A binder for this site on the probable ATP-dependent RNA helicase DDX59, a human protein, had to cope with two kinds of chemistry at once. Exposed leucines on a helix offered a greasy surface, but lysines, aspartates and glutamates lay close around them. Covering such a patch also strips water from its charged neighbours, a cost that the new interface must repay.

The target sequence was: NVRQIILWVEDPAKKKKLFEILNDKKLFKPPVLVFVDCKLGADLLSEAVQKITGLKSISIHSEKSQIERKNILKGLLEGDYEVVVSTGVLGRGLDLISVRLVVNFDMPSSMDEYVHQIGRVGRLGQNGTAITFINNNSKRLFWDIAKRVKPTGSILPPQLLNSP

The starting antibody Fv was: VH: QVQLQESGPGLVKPSQTLSLTCTVSGYTFTDYWIHWVRQAPGQGLEWMGIINPEGGHTSYAQKFKDRLTISKDTSKNQVVLTMTNMDPVDTATYYCARLHWQFSGMYFDYWGHGTLVTVSS VL: DIVMTQTPLSLPVTPGEPASISCRASQSVSQFLAWYQQKPGQAPRLLIYDASNRATGIPPRFSGSGYGTDFTLTINNIESEDAAYYFCQQRGSYPLTFGEGTKVEIK

All structures and binding outcomes here were computed, not measured. Residues are numbered sequentially along each chain, without an antibody numbering scheme.

In the starting model, which served as the first lead, heavy-chain Trp33, Leu99, Trp101 and Met106 gathered around target Leu44, while heavy-chain Asp31 and Glu54 paired with target Lys51. Light-chain Phe32, Ser93 and Tyr94 met the stretch from target Asp37 to Asp43.

The first candidate, light-chain Phe32His, was predicted to bind the target about as well as the start. In CDR-L1, the phenylalanine had rested against target Asp37 and Cys38. Histidine kept both contacts and added a hydrogen bond to Asp37, while elsewhere heavy-chain Asp31 lost its salt bridge to target Lys51. Either flat ring seemed able to cover this loop, and the extra hydrogen bond brought no net gain. The current lead kept its phenylalanine.

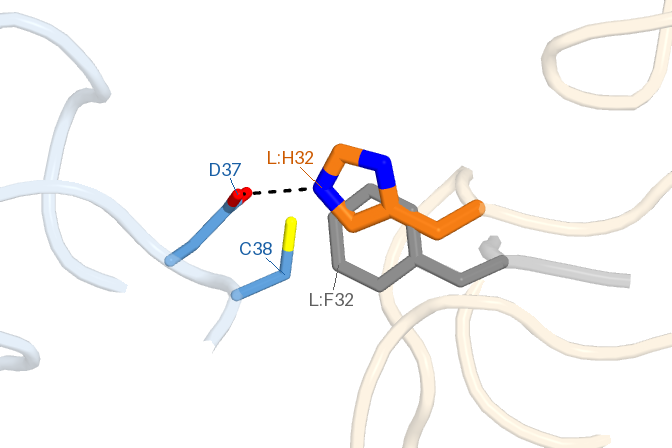
Light-chain Phe32His is shown beside target Asp37 and Cys38, with the old side chain in gray, the new one in orange and target residues in blue. Throughout, dashed lines are the polar contacts of just the one model drawn; some don't hold up in repeat predictions, and the text doesn't count them.

Adding heavy-chain Gln102Tyr was expected to make binding far weaker. This CDR-H3 glutamine had only grazed target Lys15, yet with tyrosine there the antibody could no longer be placed reliably on the target. So slight an original contact did not explain so large a loss, and the change was dropped.

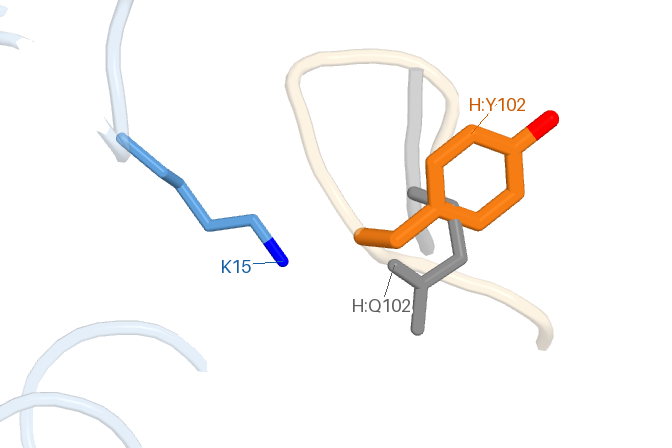
Heavy-chain Gln102Tyr is shown with target Lys15.

Carrying light-chain Phe32Ser, the antibody was, by prediction, probably a weaker binder than the current lead. Serine hardly reached target Asp37 and Cys38, which the ring had covered, and heavy-chain Trp101 lost a backbone hydrogen bond to target Lys15. Together with the histidine result, this suggested that the position needed enough bulk to lie against the loop. Phenylalanine stayed.

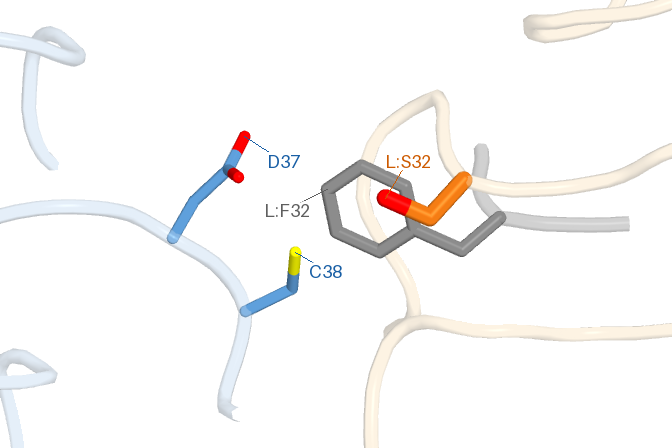
Light-chain Phe32Ser is shown with target Asp37 and Cys38.

Heavy-chain Met106Glu made predicted binding stronger. The CDR-H3 methionine had lain against target Leu40 and Leu44. Glutamate gave up Leu40, still touched Leu44 and formed a salt bridge with target Lys15. The loop also engaged more fully: heavy-chain Gln102 gained a backbone hydrogen bond to that lysine, and heavy-chain Phe103 settled against target Lys15 and Lys16. Glutamate plausibly suited this border between greasy and charged surface because it has a short hydrocarbon stem and an acidic tip. This candidate became the current lead.

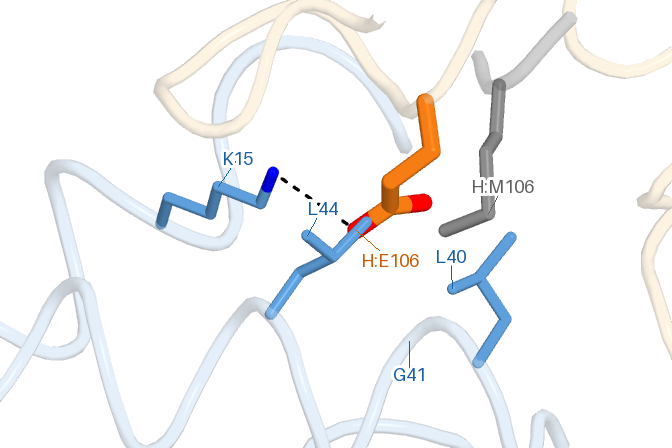
Heavy-chain Met106Glu is shown among target Lys15, Leu40, Gly41 and Leu44.

The light-chain Ser93Ile candidate was expected to bind far less tightly than the current lead. The serine, in CDR-L3, had hydrogen-bonded to target Lys39, and its replacement yielded no dependable model of the complex. A branched hydrocarbon side chain offers a lysine's charged end nothing in exchange for displaced water, which may have contributed. The change was set aside.

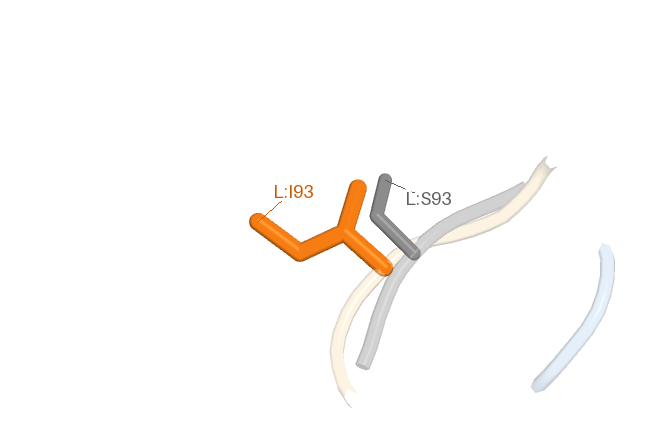
Light-chain Ser93Ile is shown with the previous binder overlaid on the new pose and no target residue near enough to draw.

For light-chain Ser93Glu, computed binding deteriorated. Glutamate replaced the serine's hydrogen bond with a salt bridge to target Lys39 and lay against that residue. Across the interface, however, heavy-chain Trp33 lost contact with target Leu44 and heavy-chain Glu54 lost its salt bridge to target Lys51, although CDR-H3 gained contact with target Ile52. Accommodating the long side chain may have cost more elsewhere than the local pairing returned. The current lead was unchanged.

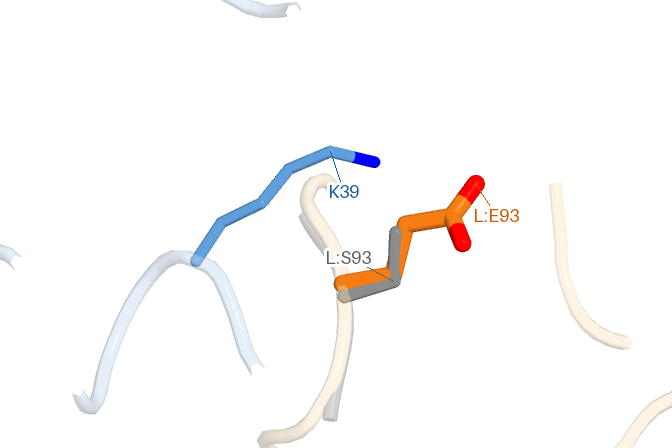
Light-chain Ser93Glu is shown with target Lys39.

The light-chain Ser93Asp candidate was predicted to bind the target better. Aspartate also lay against target Lys39 and formed the salt bridge, despite coming near the like charge of target Glu63. Heavy-chain Trp101 again reached target Ile52, this time without the losses seen with glutamate. Since the two acids differ by a single methylene group, reach appeared to matter as well as charge. Aspartate joined heavy-chain Glu106 in the current lead.

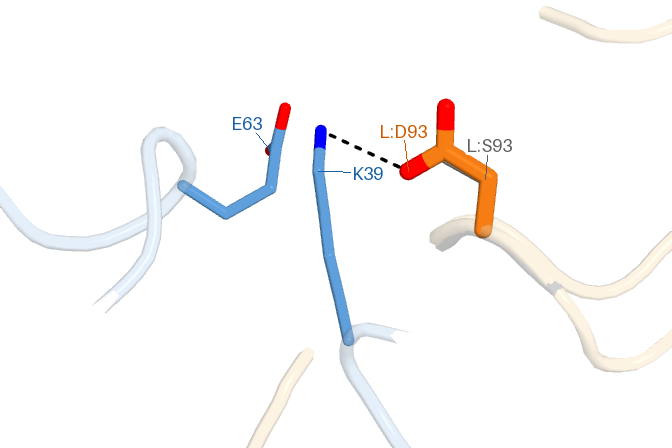
Light-chain Ser93Asp is shown with target Lys39 and Glu63.

Adding light-chain Ser30Glu+Gln31Lys was expected to weaken binding greatly. In CDR-L1, Ser30 had touched and hydrogen-bonded to target Asp37, and Gln31 had done the same with target Asp11. Now the antibody sat differently: the glutamate scarcely met Asp37, and the lysine paired with that aspartate instead of Asp11. Heavy-chain Trp33 also lost its contact with target Leu40 and its hydrogen bond to target Glu47. Repulsion between the new glutamate and Asp37 was a plausible cause, but neither change was tested alone. Both were discarded.

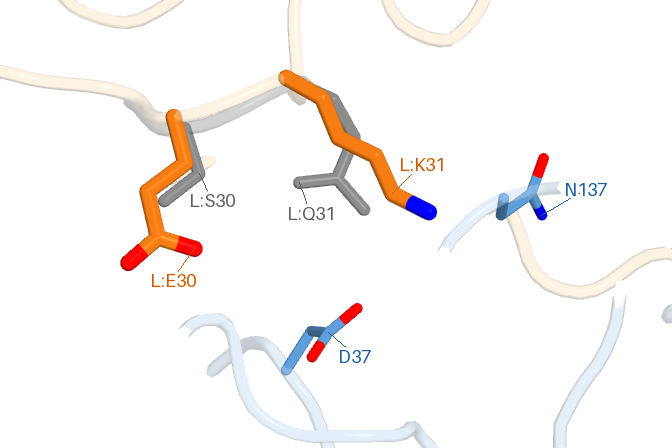
Light-chain Ser30Glu+Gln31Lys is shown near target Asp37 and Asn137, with the previous binder overlaid on the new pose.

Carrying light-chain Asp93Gln+Tyr94Ile, the antibody was predicted to be a far weaker binder than the current lead. Glutamine removed the charge that had paired with target Lys39. Isoleucine removed a ring that had covered target Lys39, Leu40 and Glu63, along with the hydroxyl available for the tyrosine's hydrogen bond to target Asp43. No trustworthy bound arrangement emerged, and the damage could not be divided between the changes. Neither was kept.

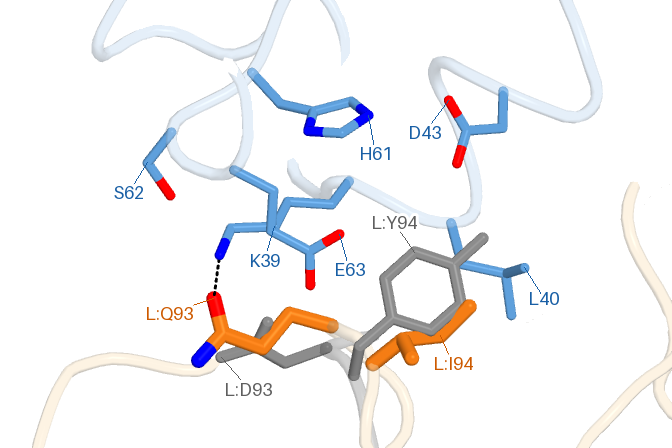
Light-chain Asp93Gln+Tyr94Ile is shown with target Lys39, Leu40, Asp43, His61, Ser62 and Glu63.

Heavy-chain Gln102Trp + light-chain Gln31Lys left predicted binding about the same. Tryptophan exchanged the backbone hydrogen bond to target Lys15 for contact with target Lys51 and Ile52, while the lysine turned a hydrogen bond with target Asp11 into a salt bridge. Against these gains, heavy-chain Trp33 and Asn52 lost their hydrogen bonds to target Glu47, so the effects may have cancelled. A large ring was evidently tolerable at heavy-chain position 102 in this setting, which cautioned against blaming the earlier tyrosine result on size alone. The current lead stood.

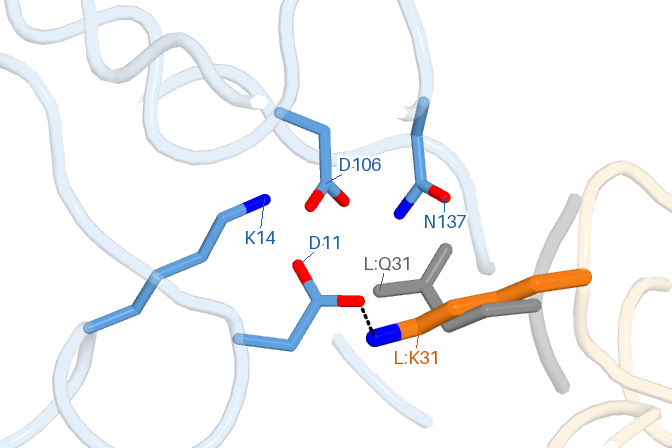
The light-chain Gln31Lys change is shown with target Asp11, Lys14, Asp106 and Asn137.

The light-chain Gln31Arg+Gly92Ser candidate was expected to bind far more tightly than the current lead. Where glutamine had hydrogen-bonded to target Asp11, arginine formed salt bridges with both target Asp11 and Asp106, although target Lys14 was close by. The serine in CDR-L3 preserved the glycine's backbone-to-backbone hydrogen bond with target Lys39. Elsewhere, heavy-chain Trp101 gained contact with target Leu44, and light-chain Ser30 lost its hydrogen bond to target Asp37. Arginine's broad guanidinium group can span neighbouring acids, which offered an attractive explanation, but serine might also have helped by stiffening its loop. The credit belonged to the pair, and both entered the current lead.

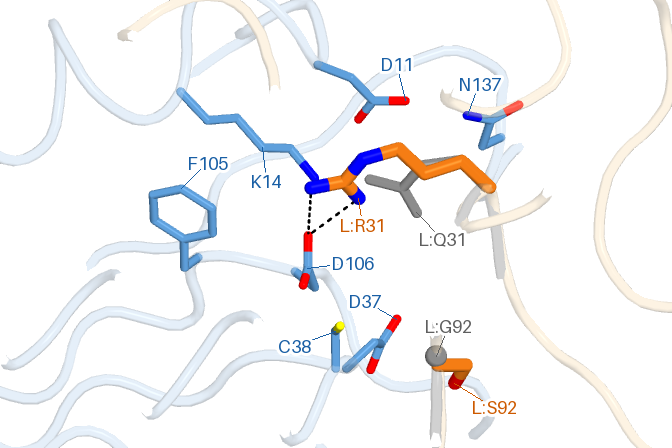
Light-chain Gln31Arg+Gly92Ser is shown with target residues including Asp11, Lys14, Asp37 and Asp106.

For heavy-chain Trp101Tyr, modelled binding worsened. Tyrosine touched the same target residues as the CDR-H3 tryptophan had: Lys15, Leu44 and Ala48. However, heavy-chain Phe103 came away from target Lys15, and light-chain Asp93 lost its salt bridge to target Lys39. The smaller ring may have filled the space less completely, since having the same neighbours does not guarantee the same fit. Tryptophan was retained.

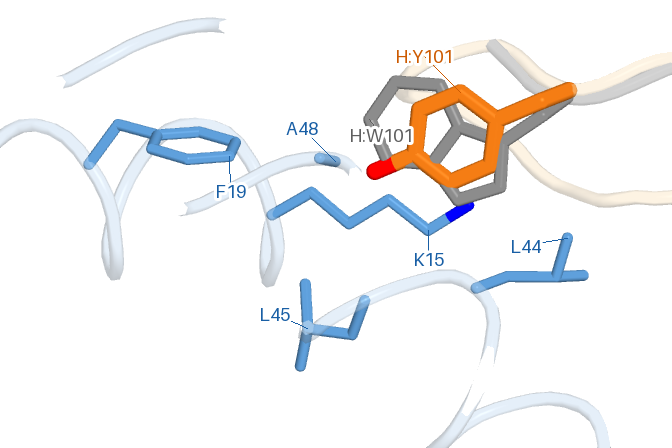
Heavy-chain Trp101Tyr is shown among target Lys15, Phe19, Leu44, Leu45 and Ala48.

The heavy-chain Glu106Tyr candidate was predicted to bind the target far worse. Tyrosine lay against target Lys15, Gly41 and Leu44, but could not replace the glutamate's salt bridge to Lys15. Heavy-chain Trp33 and Asn52 also lost their hydrogen bonds to target Glu47. With both methionine and tyrosine faring worse than glutamate, this position seemed to reward a partner for the lysine's charge more than added hydrophobic contact. Glutamate stayed.

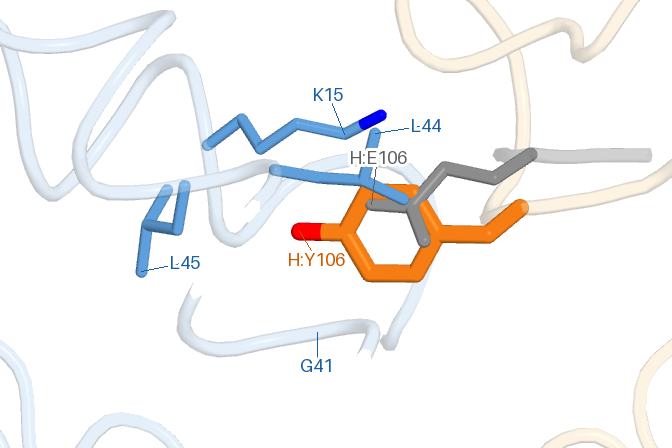
Heavy-chain Glu106Tyr is shown with target Lys15, Gly41, Leu44 and Leu45.

Adding heavy-chain Thr30Gln was expected to make essentially no difference to binding. The CDR-H1 threonine had merely brushed target Lys51, and glutamine found no lasting partner, as might be expected at the edge of an interface. Light-chain Ser30 regained its hydrogen bond to target Asp37 without evident benefit. The change was not carried forward.

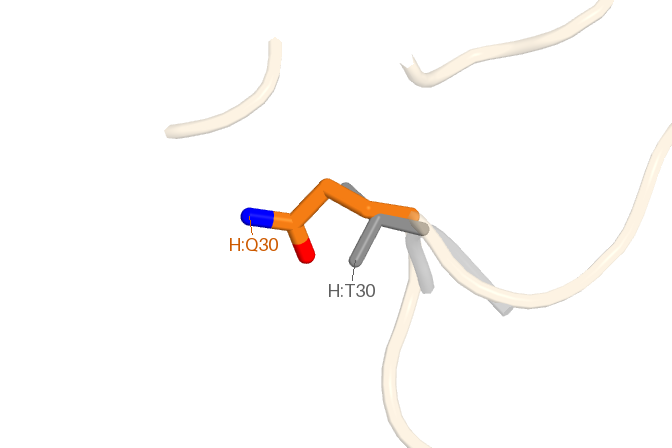
Heavy-chain Thr30Gln is shown with no target residue near enough to draw.

The best design overall carried heavy-chain Met106Glu and light-chain Gln31Arg+Gly92Ser+Ser93Asp. It was predicted to bind far better than the start, with a confidently modelled interface.

Its sequence was: VH: QVQLQESGPGLVKPSQTLSLTCTVSGYTFTDYWIHWVRQAPGQGLEWMGIINPEGGHTSYAQKFKDRLTISKDTSKNQVVLTMTNMDPVDTATYYCARLHWQFSGEYFDYWGHGTLVTVSS VL: DIVMTQTPLSLPVTPGEPASISCRASQSVSRFLAWYQQKPGQAPRLLIYDASNRATGIPPRFSGSGYGTDFTLTINNIESEDAAYYFCQQRSDYPLTFGEGTKVEIK

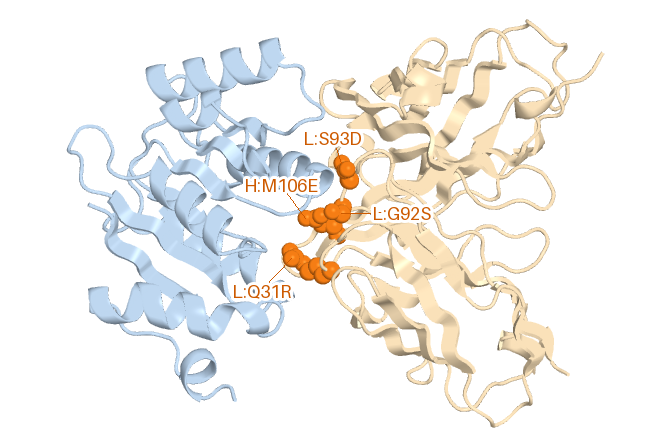
The whole final complex is shown with the target in pale blue, the antibody in pale orange and the side chains that differ from the start as orange spheres.

The predictions favored a hydrophobic centre surrounded by well-placed charges. Heavy-chain Trp33, Leu99 and Trp101 covered the patch around target Leu40 and Leu44, with tryptophan preferred to tyrosine at position 101, and heavy-chain Phe103 extended the cover to target Phe19 and Ile52. Light-chain Tyr94 combined packing with a hydrogen bond to target Asp43, and a ring at light-chain position 32 was probably preferable to a small side chain. Around this centre, the models favored glutamate at heavy-chain 106 for target Lys15, aspartate at light-chain 93 for target Lys39, and arginine at light-chain 31, tested only alongside light-chain Ser92, for target Asp11 and Asp106. They argued against tyrosine at heavy-chain 102 or 106, isoleucine or the longer acid at light-chain 93, and the light-chain pairs Ser30Glu+Gln31Lys and Asp93Gln+Tyr94Ile. A new salt bridge tended to improve predicted binding when it formed with little loss from the heavy chain's existing contacts along the target helix.